User: What part of the target does this antibody cover?

Reply: The target is a class I adenylate-forming enzyme family protein from Bacillaceae. The antibody Fv covers its N-terminal stretch, a helix with the residues just beyond it, and a glycine-rich loop near the C-terminus. The structures here are models, and every effect comes from comparing computed interfaces rather than from measurement.

User: These are the sequences.

Target: MDRKKDMINRGGEKVYSVEVENVIYTHPKVLEVAVVGIPDEIFGEMVKAFIVTKENIVLEKDEIIEFTSKQLASYKVPKEIEFVSELPRNPGGKALKNRLKNA

Starting design: VH: QVQLQQSGTELVMPGASVKMSCKASGYTFTKYLIHWVKQRPGQGLEWIGSIYPRSGGTSHNEKFKGKATLTVDESSSTAYMQLSSLTSEDSAVYFCSRSLGQYQGFDYWGQGTSVTVSS VL: DIVLTQSPAILSVSPGERVSFSCRASQNIFLSLHWYQQRTNESPRLIIKYAKQLLSGIPSRFSGSGSGTDFTLSINSVESEDIADYYCQQSLDSPFTFGGGTKLELK

Folding the sequences together gives this model.
Amino acid sequence: MDRKKDMINRGGEKVYSVEVENVIYTHPKVLEVAVVGIPDEIFGEMVKAFIVTKENIVLEKDEIIEFTSKQLASYKVPKEIEFVSELPRNPGGKALKNRLKNA
Amino acid sequence: QVQLQQSGTELVMPGASVKMSCKASGYTFTKYLIHWVKQRPGQGLEWIGSIYPRSGGTSHNEKFKGKATLTVDESSSTAYMQLSSLTSEDSAVYFCSRSLGQYQGFDYWGQGTSVTVSS
Amino acid sequence: DIVLTQSPAILSVSPGERVSFSCRASQNIFLSLHWYQQRTNESPRLIIKYAKQLLSGIPSRFSGSGSGTDFTLSINSVESEDIADYYCQQSLDSPFTFGGGTKLELK
């Protein structure tokens, strides 16, 4: 799938998941990230980030929110953040965002 | 420590095939993709394709479909690339490298395997 | 395919000088740009990921900046061990393409 087509529609505002992922990848404690849209009663979708940290490192949700808020427009900042031990992947090694949404 | 050890120099005839190896050590082989990269003398770097060792799943640069076949042997932590129907255009150094995900930089590289296709 | 254009092809400098390497992408790649150093007869070495994140063990004299289509690698005071070819690489879309490289040499 073309990564630029992975778009979250937050109340009519378009959020490219790759833009948010790229910013989070620049955080020194982050090993991996996948960004998805999740259902929201008000906006239709909201931004959620799934993050794998480097081993033996403590990373808080507020640190990611603050980090992304300095570099992204407010509607692109993740509303929800979940820390996971690994990302699920298809046979080609691509992260399976549909499995993350349904977890 | 992470290491990717590649097989030695190959001198081969046009029309033949060659299979080279990339043995991984110092990390969990199944967690990282293995990429293959071509470098011709005096030229830049060209991504050939990748393999995910956990599944054996591959992706290729369209230019190299039919030319390069990527496989792994999980039990020996070794990735392989076979080049078929060799021509002088295939004379190059071939690197293996790894990344944690397909969209990340290649953080460790093998030393390269030189292939020379004689005329 | 996303084309990466590196300039100049050759940089000739004296030790201690500041140098900058340019990489321009044919389309917006956000921060999906990585820099590699390759010394003569060696394999490439990843030095910067996602445009600006310095890898562990890489000297602080190296830095990266830019986003979108225009990216810069800088060395603020060149040392002799920095003599190498430098390549940018995009990871946004397959095929994952590299720039043509910039050779850093001493005057």

How do they meet?

Reply: VL lies against R3, K4 and the helix from V18 to T26. VH reaches R3, Y25, the strand at L31 and E32, and the loop from P91 to G93. Antibody residues carry VH or VL, and unlabelled ones are the target's. Numbering is sequential along each chain.

User: VH Y52, in CDR-H2, rests on P91, G92 and G93. What does VH Y52W do?

Reply: Predicted binding is about unchanged, so the starting sequence remains the working design. Tryptophan keeps those contacts and adds R89. Glycines expose flat backbone, which either ring can probably cover.

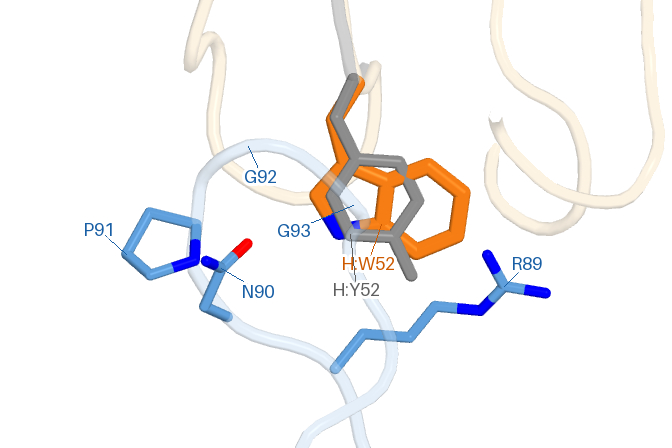
VH Y52W beside target R89 to G93, with the old side chain gray, the new one orange and target residues blue. Only one of the repeated predictions is pictured each time, with dashes for its possible hydrogen bonds; the text goes by what most predictions agree on, which may be fewer bonds.

User: What about VH Y52G+Y103F? The first tyrosine covers that loop, and the second, in CDR-H3, lies against R3.

Reply: The pair is predicted to impair binding severely, and no reliable pose emerges. Losing the whole ring at VH 52 seems the likelier cause, but neither mutation appears alone.

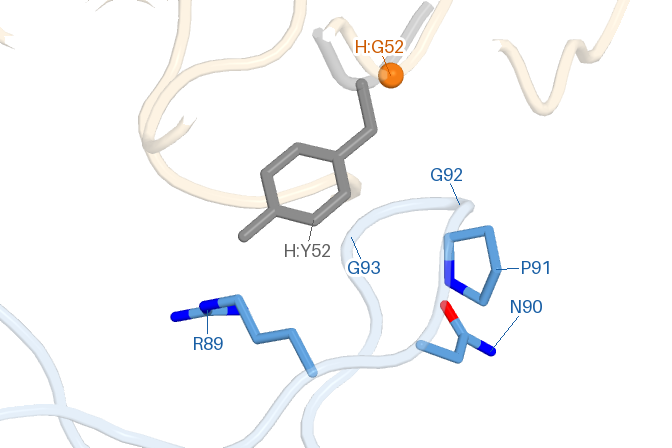
VH Y52G with target R89 to G93.

User: The next candidate is VH R54Y+Q102R. VH R54 has no steady contact, and VH Q102 grazes G92, G93 and K94.

Reply: Together they are predicted to impair binding greatly, leaving no trustworthy pose. An arginine near K94 could be repelled, though its effect cannot be separated from its partner's.

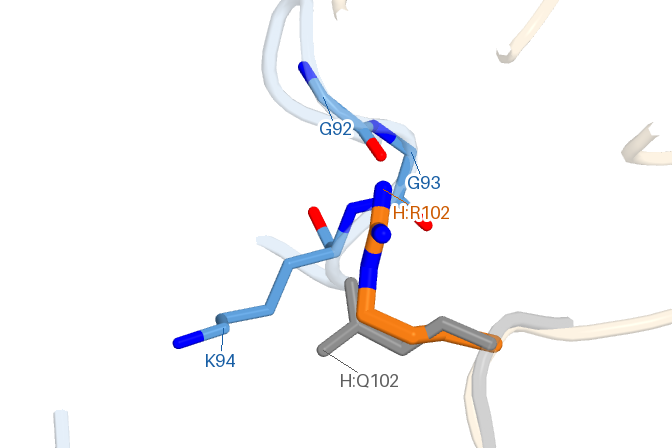
VH Q102R laid onto the earlier pose, with target G92, G93 and K94.

User: VL D93, in CDR-L3, sits near the target's D2. How does VL D93N fare?

Reply: It is predicted to improve binding and enters the working design. Asparagine hydrogen-bonds to D2 and the R3 backbone. The likely reason is that a similarly sized amide removes the repulsion between two acids while supplying a donor.

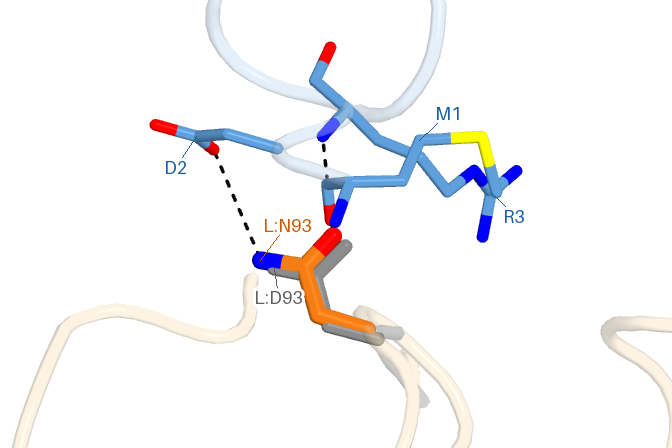
VL D93N with target M1, D2 and R3.

User: And VH L100E, where the CDR-H3 leucine presses against L31 and E32?

Reply: This candidate is predicted to impair binding sharply, and the model cannot place it confidently. Glutamate probably sacrifices hydrophobic contact with L31 while bringing negative charge up to E32.

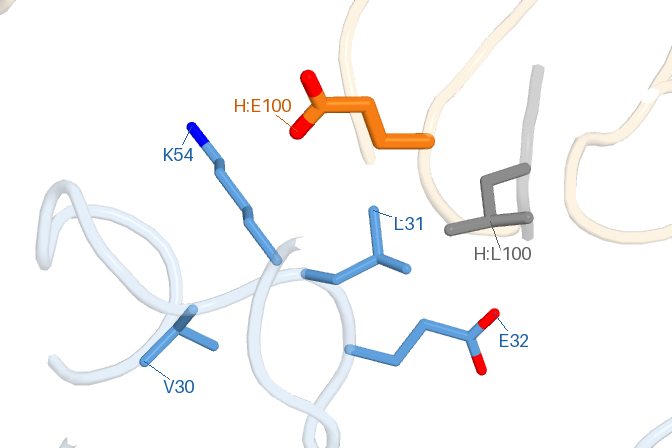
VH L100E with target V30, L31, E32 and K54.

User: Consider VH Q104Y+VL N93H. The glutamine lies against Y25 and hydrogen-bonds to it, while the asparagine holds D2 and R3.

Reply: The combination is predicted to impair binding badly. The antibody docks differently, with VH Y104 brushing M1 and VL H93 against L31 and E32. Either ring might be too bulky for its original site.

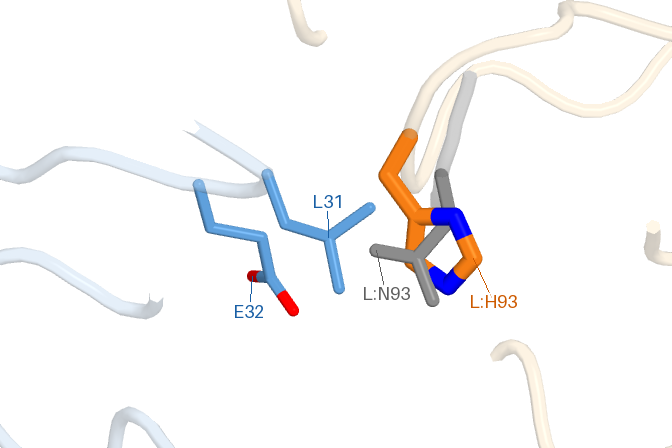
VL N93H by target L31 and E32, with the old binder laid onto the new pose.

User: What of VH Y52L+Y103D? In the working design, these tyrosines touch R89, G92 and G93, and R3, respectively.

Reply: Replacing both is predicted to impair binding heavily, with no dependable pose. Two flat stacking surfaces disappear at once, which may explain it, but their shares are unknown.

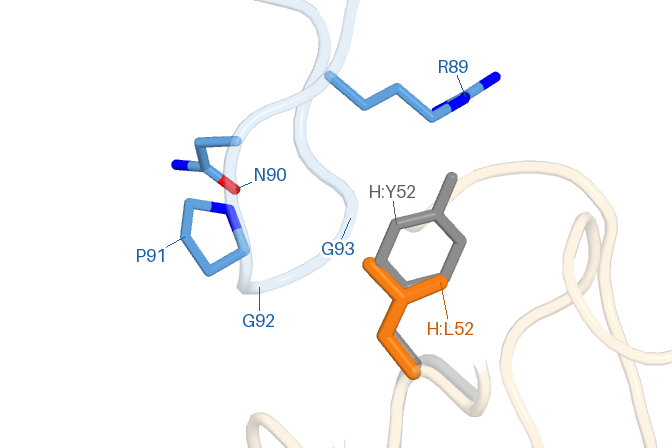
VH Y52L laid onto the earlier pose, with target R89 to G93.

User: VL L54, in CDR-L2, makes no consistent contact. Does VL L54S matter?

Reply: It is predicted to leave binding much the same and is not kept. Serine also stays clear of the target, and a contact between VH Q102 and K94 fades without apparent cost.

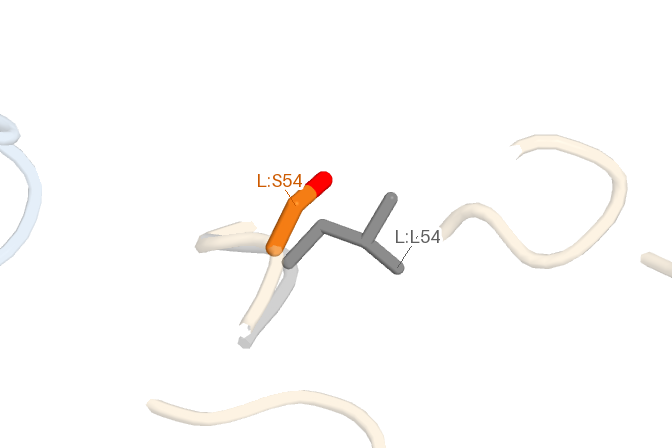
VL L54S, with no target residue close enough to draw.

User: In the same loop, VL Y50 leans on N22 and Y25. What happens with VL Y50H?

Reply: Here the mutation is predicted to impair binding substantially. Histidine keeps Y25 but loses N22, and VL Q27, N28 and F30 all let go of K4, although VL L92 gains R3. The smaller ring may be unable to span both helix residues and steady the chain.

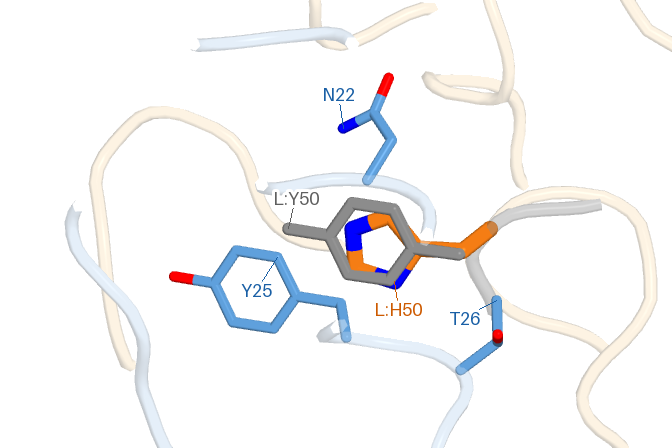
VL Y50H with target N22, Y25 and T26.

User: Take VH Q104N+VL Q53L. The VH glutamine touches and hydrogen-bonds to Y25, and the VL one touches T26.

Reply: This pair is predicted to improve binding, and both mutations join the working design. VH N104 stays against Y25 without the hydrogen bond, while VL L53 covers T26 and P28. Leucine plausibly suits the nonpolar proline ring, but neither change can take the credit alone.

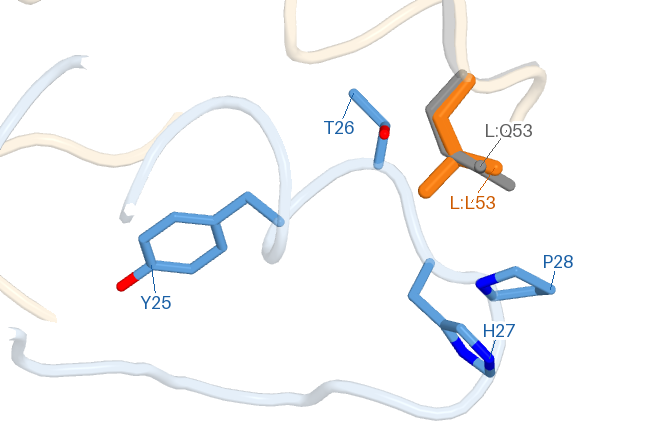
VL Q53L with target Y25 to P28.

User: Back at VL Y50, against N22 and Y25, what does VL Y50W give?

Reply: Predicted binding holds roughly level, so tyrosine stays. Tryptophan reaches both residues, unlike histidine, which suggests that a large ring matters more than the hydroxyl.

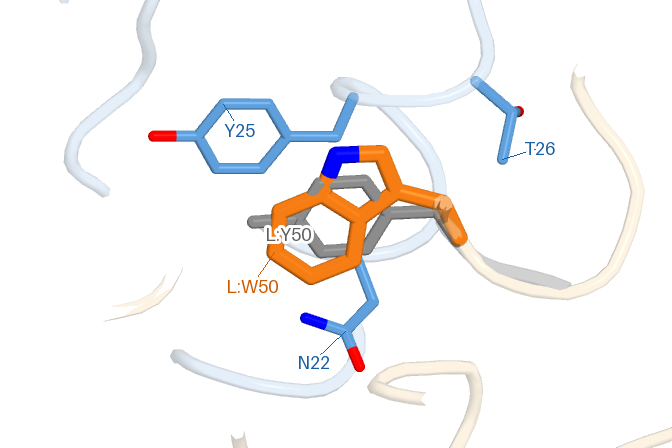
VL Y50W with target N22, Y25 and T26.

User: VL S32, in CDR-L1, hydrogen-bonds to N22 through both backbone and side chain. And VL S32L?

Reply: Leucine is predicted to impair binding drastically. The pose shifts, putting VL L32 against G93. It lacks the hydroxyl and probably crowds a snug polar site.

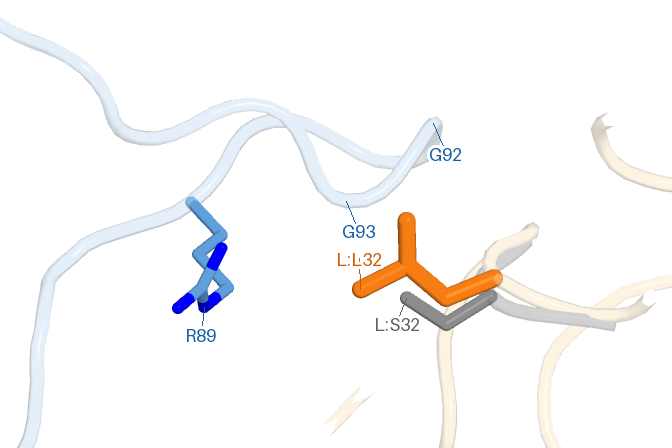
VL S32L by target R89, G92 and G93, with the old binder laid onto the new pose.

User: VH Y103 lies against R3. How about VH Y103E?

Reply: It is predicted to impair binding by a wide margin. Glutamate forms a salt bridge with R89, but in a different pose. An opposite charge apparently cannot replace a ring lying along R3.

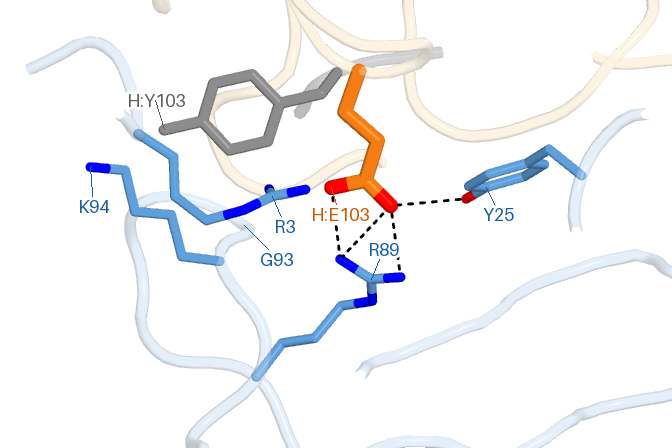
VH Y103E with target R3, Y25, R89, G93 and K94.

User: And VH Y103H, at that same R3 contact?

Reply: Binding is predicted to stay about the same, and the working design keeps tyrosine. Histidine still lies on R3, consistent with a flat ring being what counts. Nearby, VL L92 gains contact with R3 as VL S91 loses its hydrogen bond there.

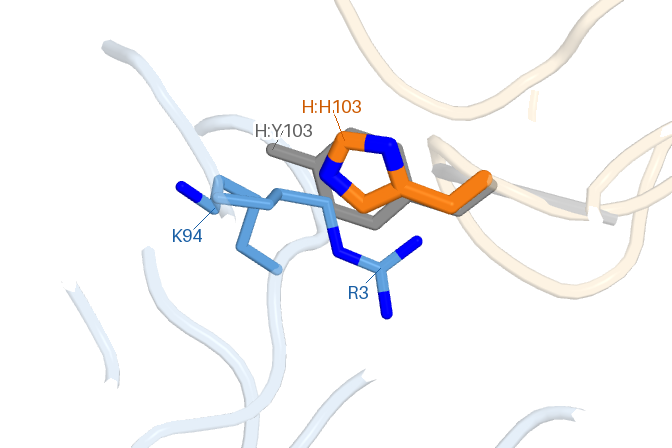
VH Y103H with target R3 and K94.

User: VH N104 rests on Y25. What follows from VH N104R?

Reply: Arginine is predicted to impair binding strongly. It keeps that contact and adds hydrogen bonds to Y25 and the L31 backbone, while VL K52 slips off T26. The contacts do not explain so large a loss.

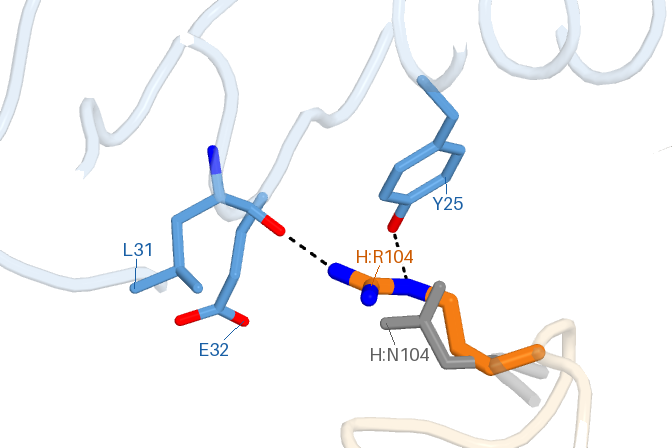
VH N104R with target Y25, L31 and E32.

User: VH Q102 only skims R89, G92, G93 and K94. What about VH Q102Y?

Reply: Tyrosine is predicted to improve binding and is carried forward. It settles against K94. VH L33 also gains G93, the VH L100 backbone hydrogen-bonds to R89, and VH N104 hydrogen-bonds to Y25. The ring may seat CDR-H3 more firmly by lying along the lysine's carbon chain.

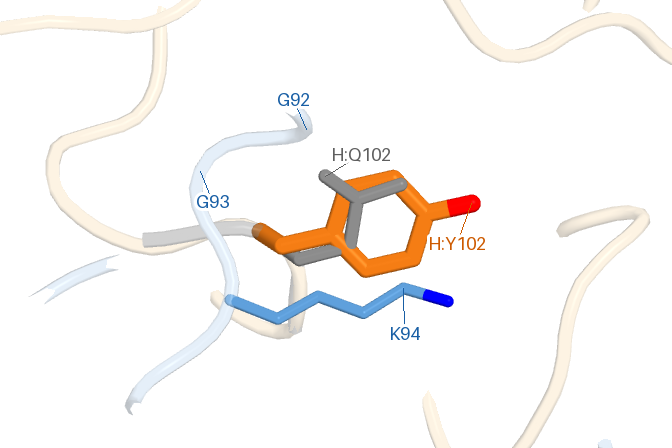
VH Q102Y with target G92, G93 and K94.

User: Which design is best overall, and what does this target want?

Reply: The best carries VH Q102Y+Q104N and VL Q53L+D93N. It is predicted to improve binding greatly over the start, with a confidently modelled interface.

Final design: VH: QVQLQQSGTELVMPGASVKMSCKASGYTFTKYLIHWVKQRPGQGLEWIGSIYPRSGGTSHNEKFKGKATLTVDESSSTAYMQLSSLTSEDSAVYFCSRSLGYYNGFDYWGQGTSVTVSS VL: DIVLTQSPAILSVSPGERVSFSCRASQNIFLSLHWYQQRTNESPRLIIKYAKLLLSGIPSRFSGSGSGTDFTLSINSVESEDIADYYCQQSLNSPFTFGGGTKLELK

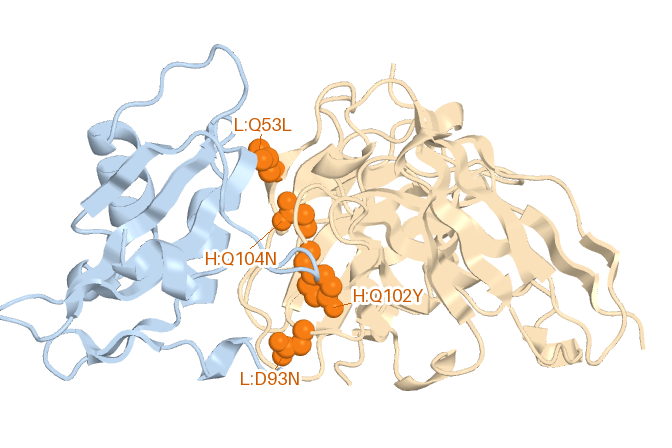
The whole final complex, target pale blue and binder pale orange, with changed side chains as orange spheres.

The predictions favor rings at four positions: tyrosine or tryptophan at VH 52 over the glycine loop and at VL 50 across N22 and Y25, tyrosine or histidine at VH 103 on R3, and tyrosine at VH 102 on K94. They favor leucine at VH 100 against L31, a small hydrogen-bonding serine at VL 32 for N22, and a neutral amide at VL 93 beside D2. Asparagine at VH 104 and leucine at VL 53 are supported as a pair.

They argue against acids near D2 or E32, glutamate at VH 103, arginine at VH 104, leucine at VL 32 and a smaller ring at VL 50. An added salt bridge or hydrogen bond does not by itself mean better predicted binding.